# Mutational analysis of a nanobody designed against a MoaD/ThiS family protein

The target is a MoaD/ThiS family protein from Planctomycetota, possibly a single domain of it.

Target sequence: MVFRVLIFGSLAHELSCASIAVDVPDNASVRDVNEALAASHPHKATFFRGARLAVNHSFRSADALLRAGDEIALVELVGGG

Starting nanobody, numbered sequentially: EVQLQASGGGLVQPGGSLRLSCAASGITDYIYQMSWYRQAPGKQREVVATIIDAGRAIYQDSVEGRFTISRDMAKNTVYLQMNSLKPEDTAVYFCNAVVYGLRRSYYWGQGTQVTVSS

The predicted pose of the binder on its target:
Amino acid sequence: MVFRVLIFGSLAHELSCASIAVDVPDNASVRDVNEALAASHPHKATFFRGARLAVNHSFRSADALLRAGDEIALVELVGGG
Amino acid sequence: EVQLQASGGGLVQPGGSLRLSCAASGITDYIYQMSWYRQAPGKQREVVATIIDAGRAIYQDSVEGRFTISRDMAKNTVYLQMNSLKPEDTAVYFCNAVVYGLRRSYYWGQGTQVTVSS
């Protein structure tokens, strides 16, 4: 499955784009998206592994399973929330 | 320097409603994201809702459908309308702002207590 992970703010400015495409297995979890982002951006791997993802406008756990057509957004959170 | 003033907490019965407000002052750059976090006794602080720019709202699973985050861009104020409150919503609520300028900066408001008790 291919997802376009929406990005915002300073990250979108830094990367000069509004989204990052990732390819993950058909039974992928949210964590697999974090790892795919980290793998494609080694200089920011720690950031992407720790980034909070929202699925369909809801903050979801790292173990949540993804379905084709889900909207994924990376939201920069402060203070480990 | 940006300062955040949160208000609107209080004591309510289960099923009740509260509206939290958080006004930002000292603004010199664009506030691109505002959020509400909460911390219950003995728990880690957690995000409740985030609004990006003027309209993209994202919610924690447990509050989706009950809480609404909104923003008044002219007043630089974020609101949290909390409906159908439950005892598990009891916490200190904090607002946060992320400001985009020459560098990314973020600011915290003082907490406001919300208590839901029968």

All structures and binding effects described here are predicted by computation rather than measured in a laboratory.

Round 1. The mutations I58L and Y59N are made in CDR2 of the starting design, the first template. I58 rests against target A54, H57, S58 and F59, while the Y59 backbone hydrogen-bonds to the last three. Predicted affinity worsens. L58 exchanges target S58 for V75, and N59 keeps the backbone pairing with H57 and F59 but not the bond to S58. Losing hold of that serine may contribute.

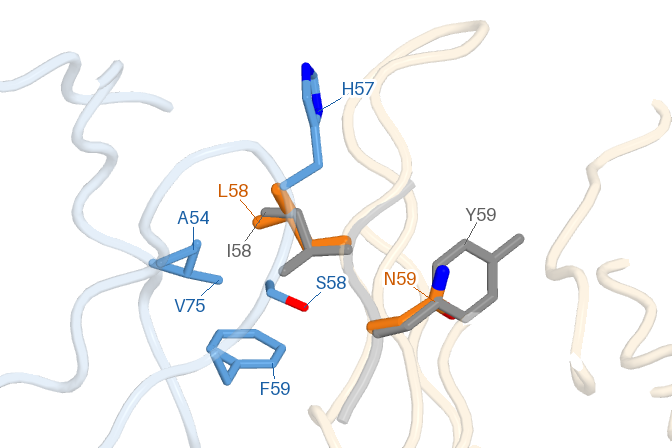
I58L and Y59N beside target A54, H57, S58, F59 and V75, with old side chains gray, new ones orange and target residues blue. Each close-up shows one of several predicted models, with close polar atoms joined by dashes; a bond that most other predictions lack is treated as absent in the text.

Round 2. R56K in CDR2 is combined with Y106R in CDR3. R56 lies on target F8 and forms a salt bridge with E71; Y106 covers target V78. If the binder takes on both, its engagement is expected to be impaired. No reliable binding pose emerges, so neither mutation can be singled out.

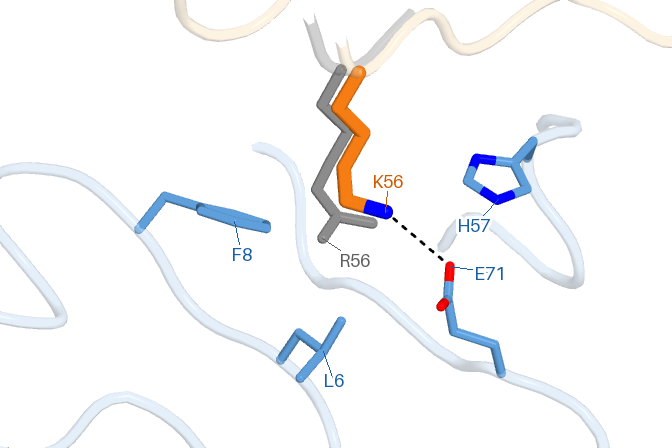
R56K with target L6, F8, H57 and E71.

Round 3. T50A, A57S and I58L in CDR2 accompany Y106D. T50 contacts target F59, A57 grazes target H57, I58 lies along the target's A54–F59 segment, and Y106 meets target V78. With these introduced, computed affinity falls. The S57 backbone bonds to target H57, L58 again trades S58 for V75, and D106 still reaches V78, but A50 hardly reaches F59. Thinner packing there is one possible cause, and an aspartate near a hydrophobic valine is another.

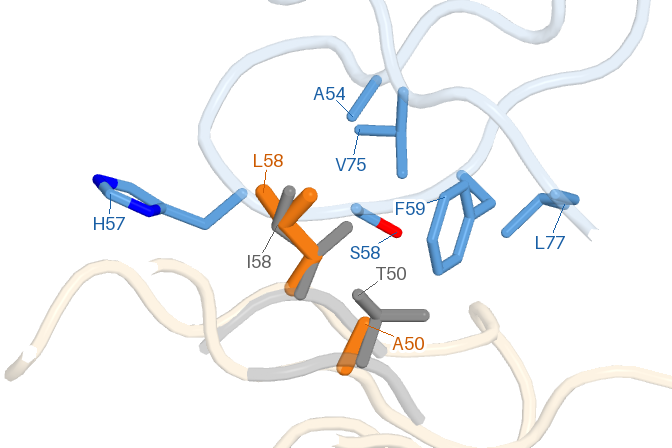
I58L and T50A with target A54, H57, S58, F59, V75 and L77.

Round 4. N96Y enlarges a CDR3 residue that touches target V78. If it is made, modelled binding is compromised. Y96 also touches V78, but the binder's Y106 loses its contact there, suggesting that the new ring crowds an already occupied site.

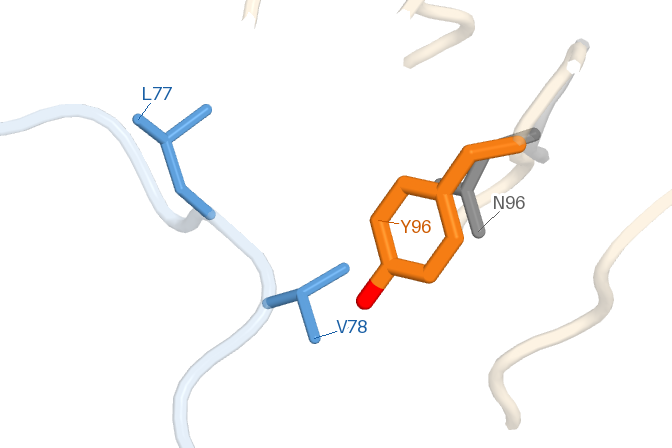
N96Y with target L77 and V78.

Round 5. A57K lengthens a CDR2 residue that only brushes target H57. Once it is introduced, the predicted interaction persists about unaltered, and the template is retained. The lysine makes the same marginal contact, so this side chain probably points away from the interface.

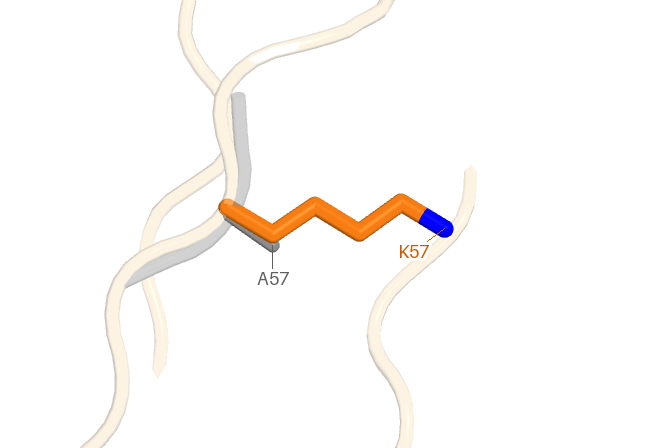
A57K, with no target residue near enough to be drawn.

Round 6. I58T and Y59W alter the residues that pack against and hydrogen-bond to the target's H57–F59 stretch. One would expect this variant to bind more weakly than the template. The nanobody adopts a different pose, with T58 against target H13 and W59 just skimming it. A small polar residue at binder position 58 may be too little to anchor CDR2, although the tryptophan could also be responsible.

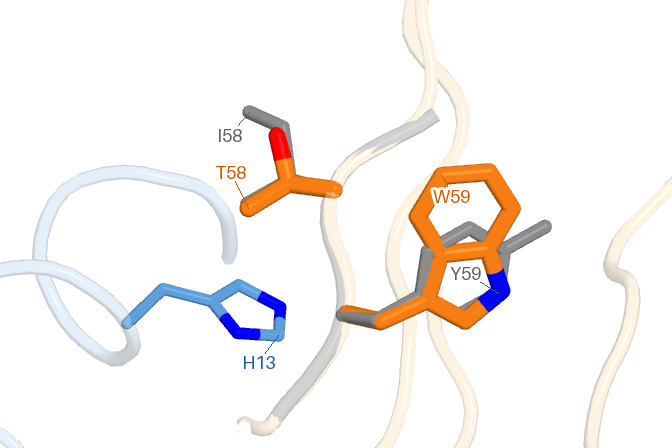
I58T and Y59W near target H13, with the old binder superposed on the new pose.

Round 7. Y32D in CDR1 is paired with I58F. Y32 rests on target G9, and I58 on target A54, H57, S58 and F59. Predicted affinity improves, and the variant becomes the template. D32 keeps the G9 contact and hydrogen-bonds to target S10, including its backbone. F58 gives up target S58 but adds F8, A73 and V75. The ring appears to fill a hydrophobic patch that isoleucine only partly covers, while the carboxylate suits the donors at the start of a target helix. Their separate contributions are unknown.

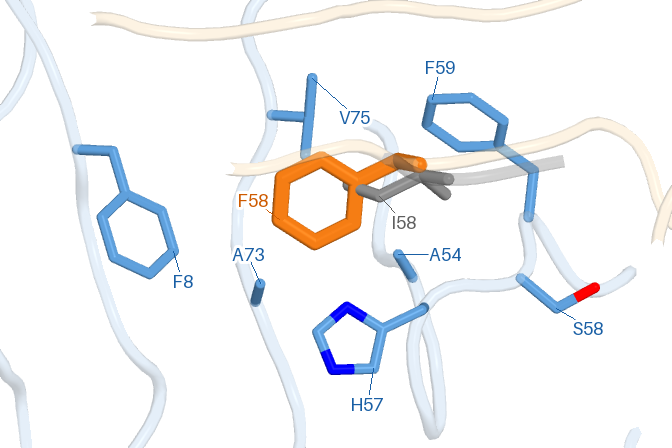
I58F with target F8, A54, H57, S58, F59, A73 and V75.

Round 8. R104L and Y106R both fall in CDR3. In the new template, R104 forms salt bridges with target E14 and E76, and Y106 hydrogen-bonds to E76 while packing against it and V78. Engagement is predicted to be severely impaired. L104 makes no stable contact, and R106 retains only V78. The target's glutamates lose their partner, which probably matters, and the arginine two positions along does not replace it.

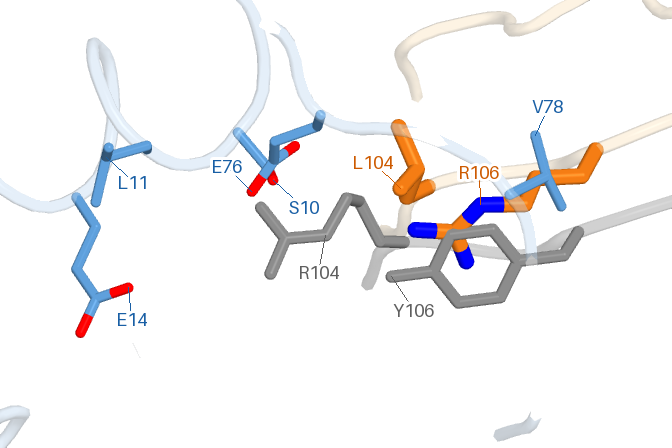
R104L and Y106R with target S10, L11, E14, E76 and V78.

Round 9. D53L is introduced in CDR2 with the reversion F58I. D53 lies at the fringe of target G9, and F58 spans the hydrophobic patch. Computed affinity falls sharply. L53 remains peripheral, whereas I58 regains target S58 but loses F8, A73 and V75. The binder's R56 gains a hydrogen bond to target H57 as A57 loses one. Removal of the ring is the likelier cause, though D53L is not tested alone.

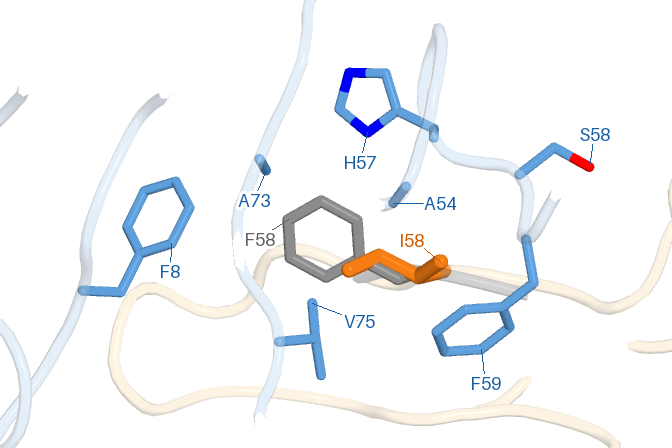
F58I with target F8, A54, H57, S58, F59, A73 and V75.

Round 10. Y106H replaces the tyrosine that bonds to target E76 and lies against V78. If it is made, modelled binding is improved, and the mutation is carried forward. H106 keeps only the V78 contact. The smaller ring may fit more comfortably, but the contacts themselves do not explain the gain.

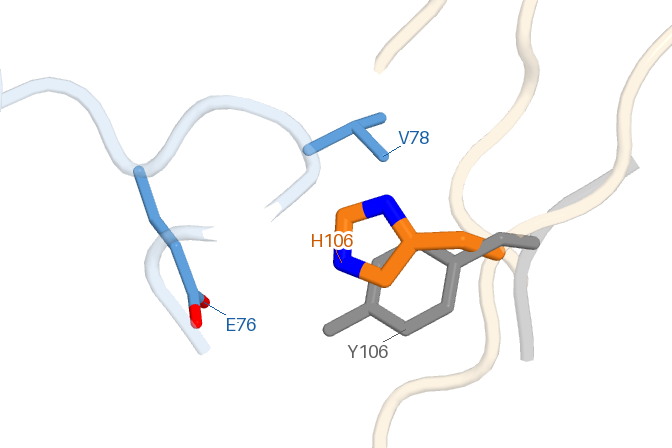
Y106H with target E76 and V78.

Round 11. Q33L in CDR1 is combined with G101S in CDR3. Q33 hydrogen-bonds to the backbone of target E76; G101 has no persistent contact. Once both are introduced, the predicted interaction weakens. L33 cannot form that bond and only grazes target V75 and E76, while S101 stays unengaged. The binder's T50 and R104 gain packing, but D32 loses its packing and backbone bond at target S10. In this context, the lost polar contacts seem inadequately compensated.

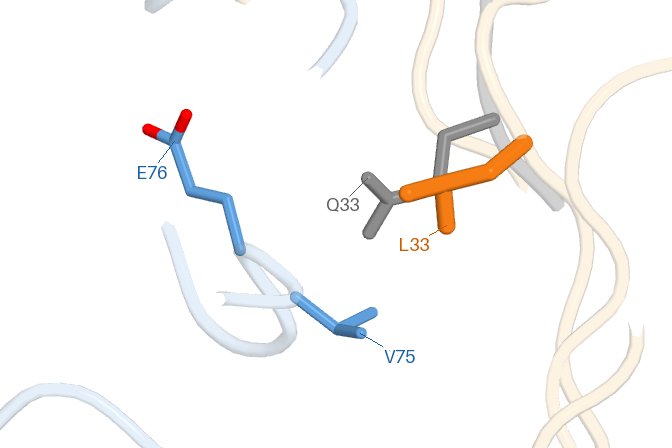
Q33L with target V75 and E76.

Round 12. A54G in CDR2 and V98L in CDR3 change binder residues with no lasting target contact. One would expect this variant to bind about as tightly as the template, which is kept. G54 remains unengaged, while the longer L98 reaches target E76. The binder's T50 and R56 add contacts with target V75 and H57, respectively. These additions apparently bring little, or are offset by the glycine's flexibility.

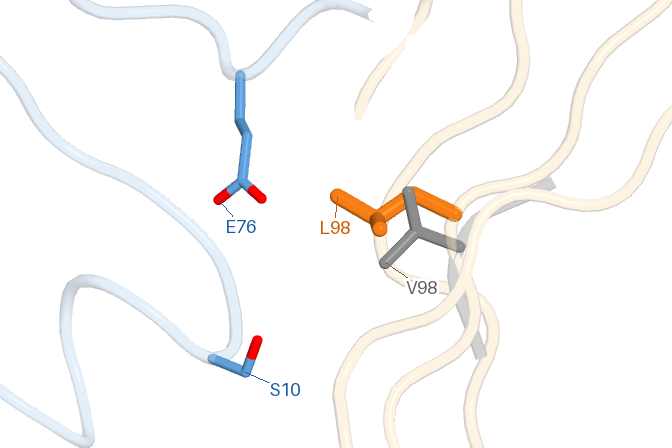
V98L with target S10 and E76.

Round 13. I52V shortens a CDR2 residue lying against target F8. Predicted affinity worsens. V52 still meets F8, and the binder's T50 and R104 gain packing, but D32 loses its contact with target G9 and its hydrogen bonds to S10. The extra carbon of isoleucine may help seat the nanobody so that CDR1 can reach that serine.

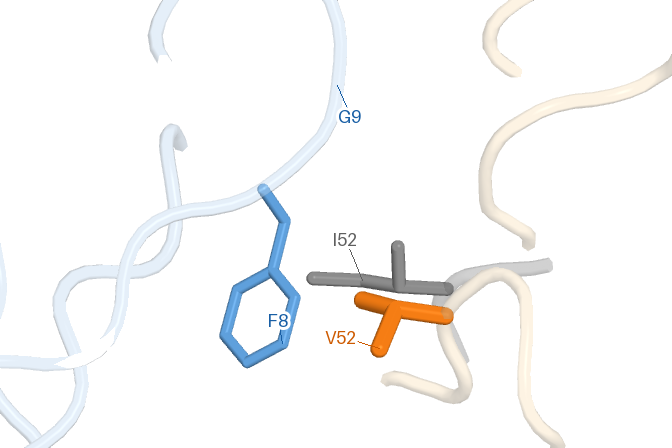
I52V with target F8 and G9.

Round 14. D29G, Q33L, R56T and V98L span all three CDRs. D29 and V98 have no stable contacts, Q33 bonds to the backbone of target E76, and R56 lies on target F8. If the binder takes on all four, its engagement is expected to be enhanced, and this becomes the template. G29 stays unengaged, T56 preserves the F8 contact, and both leucines pack against E76. The binder's T50 and H106 also reach target V75 and L77, respectively. Neither leucine accompanied a gain in its earlier round, so they may work together, or the benefit may come from D29G or R56T.

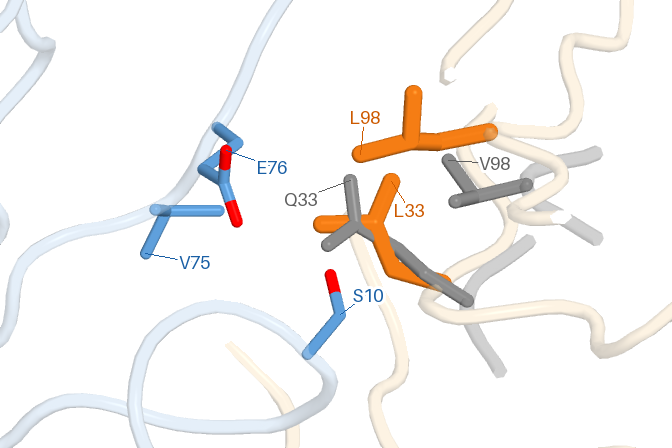
Q33L and V98L with target S10, V75 and E76.

Round 15. V99I and G101S modify CDR3 residues that do not consistently touch the target. With them introduced, computed affinity rises, and both join the template. Neither new residue makes a stable contact, but the binder's R104 now packs against target L11 and E76 while giving up a hydrogen bond to S10. The effect is plausibly indirect, through a reshaped or stiffer loop.

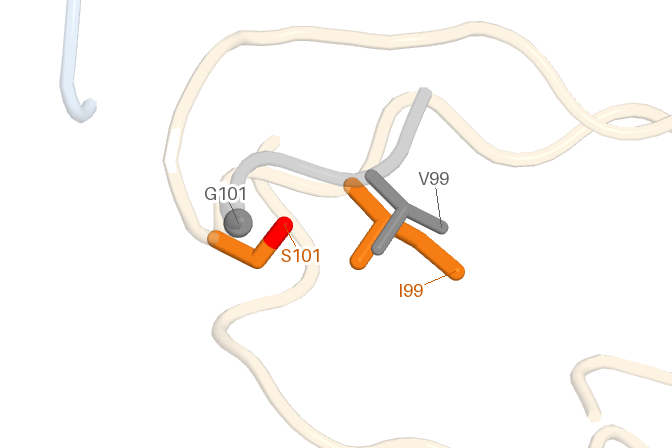
V99I and G101S, with no target residue near enough to be drawn.

Round 16. R104W is paired with H106M. R104 lies against target S10 and L11 and bridges E14 and E76, despite the like charge of nearby K44; H106 covers target L77 and V78. If these mutations are made, modelled binding is severely compromised. No dependable pose is found. As in round 8, a hydrophobic residue replaces the arginine, pointing to a need for its charge, although position 106 also changes both times.

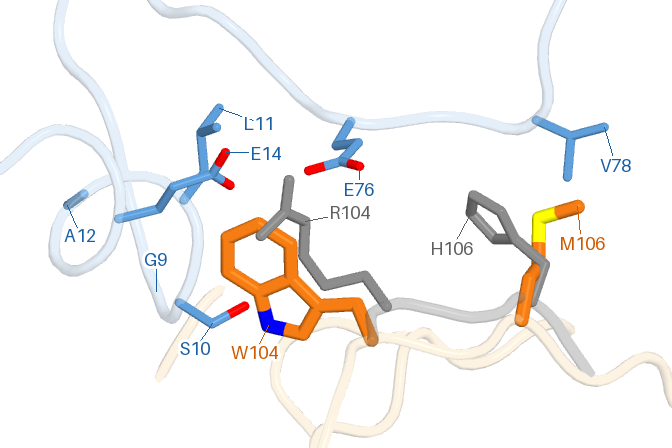
R104W and H106M, superposed on the earlier design's pose, with target G9, S10, L11, A12, E14, E76 and V78.

Round 17. F58Y and H106Y alter the rings that occupy the target's hydrophobic patch and its L77–V78 surface. Once they are introduced, the predicted interaction weakens. Y58 keeps the phenylalanine's contacts, and Y106 adds hydrogen bonds to the backbone of target E76 and L77. However, the binder's R104 loses packing on L11 and E76 while regaining its S10 bond, and D32 loses packing on S10 and sits near the like-charged E76. Tyrosine at 106 may disturb its neighbours, consistent with round 10, and burying the Y58 hydroxyl could add a cost.

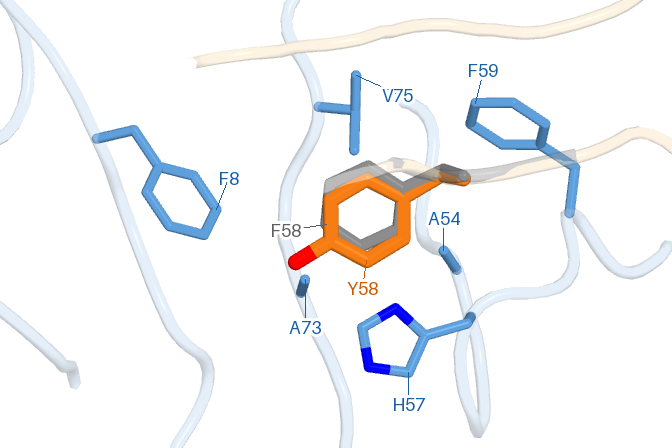
F58Y with target F8, A54, H57, F59, A73 and V75.

Round 18. T50F enlarges a CDR2 residue nestled against target F59, V75 and L77. One would expect this variant to bind far more weakly than the template. It yields no credible pose, probably because a space that accommodates threonine cannot hold a phenyl ring.

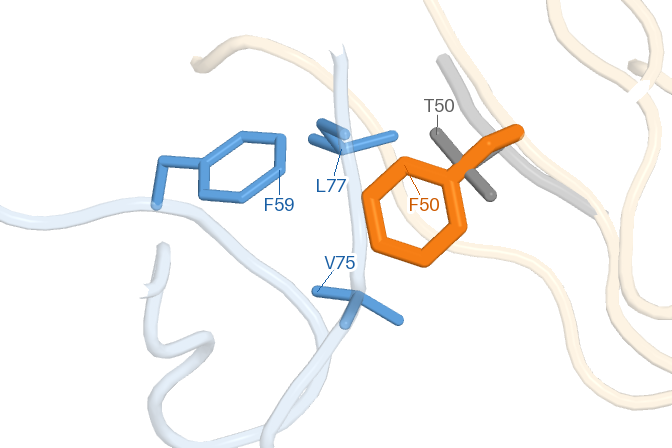
T50F with target F59, V75 and L77.

The best design is therefore that of round 15, carrying D29G, Y32D, Q33L, R56T, I58F, V98L, V99I, G101S and Y106H. Its interface is modelled with confidence, and it is predicted to bind far better than the starting nanobody.

Final sequence: EVQLQASGGGLVQPGGSLRLSCAASGITGYIDLMSWYRQAPGKQREVVATIIDAGTAFYQDSVEGRFTISRDMAKNTVYLQMNSLKPEDTAVYFCNALIYSLRRSHYWGQGTQVTVSS

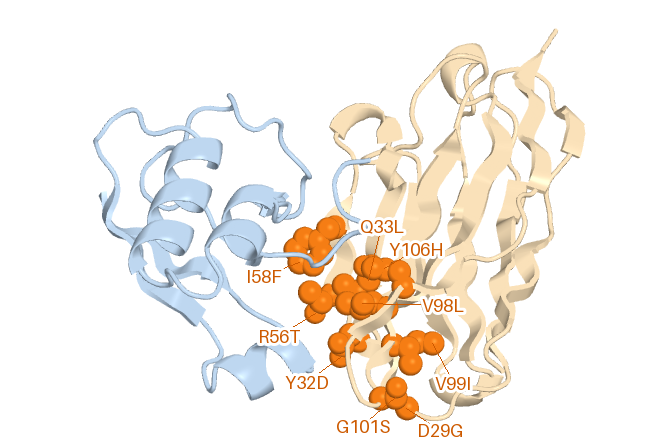
The final complex, with the target pale blue, the binder pale orange and side chains differing from the start as orange spheres.

Against this target, the predictions favor a close-fitting hydrophobic centre with well-placed polar partners. Phenylalanine at binder position 58 covers the patch around target F8, F59, A73 and V75, flanked by a compact threonine at 50 and isoleucine at 52, while the backbone at 57 and 59 bonds to the target's H57–F59 stretch. Aspartate at binder position 32 suits target S10, and arginine at 104 suits E14 and E76, with leucine at 98 packing alongside E76. Histidine is preferred to tyrosine at 106, where it joins framework Y37 and W108 around target V78. The predictions argue against bulky rings at binder positions 50 and 96 and shortening at 52, and, less conclusively, against smaller residues at 58 or loss of the charge at 104.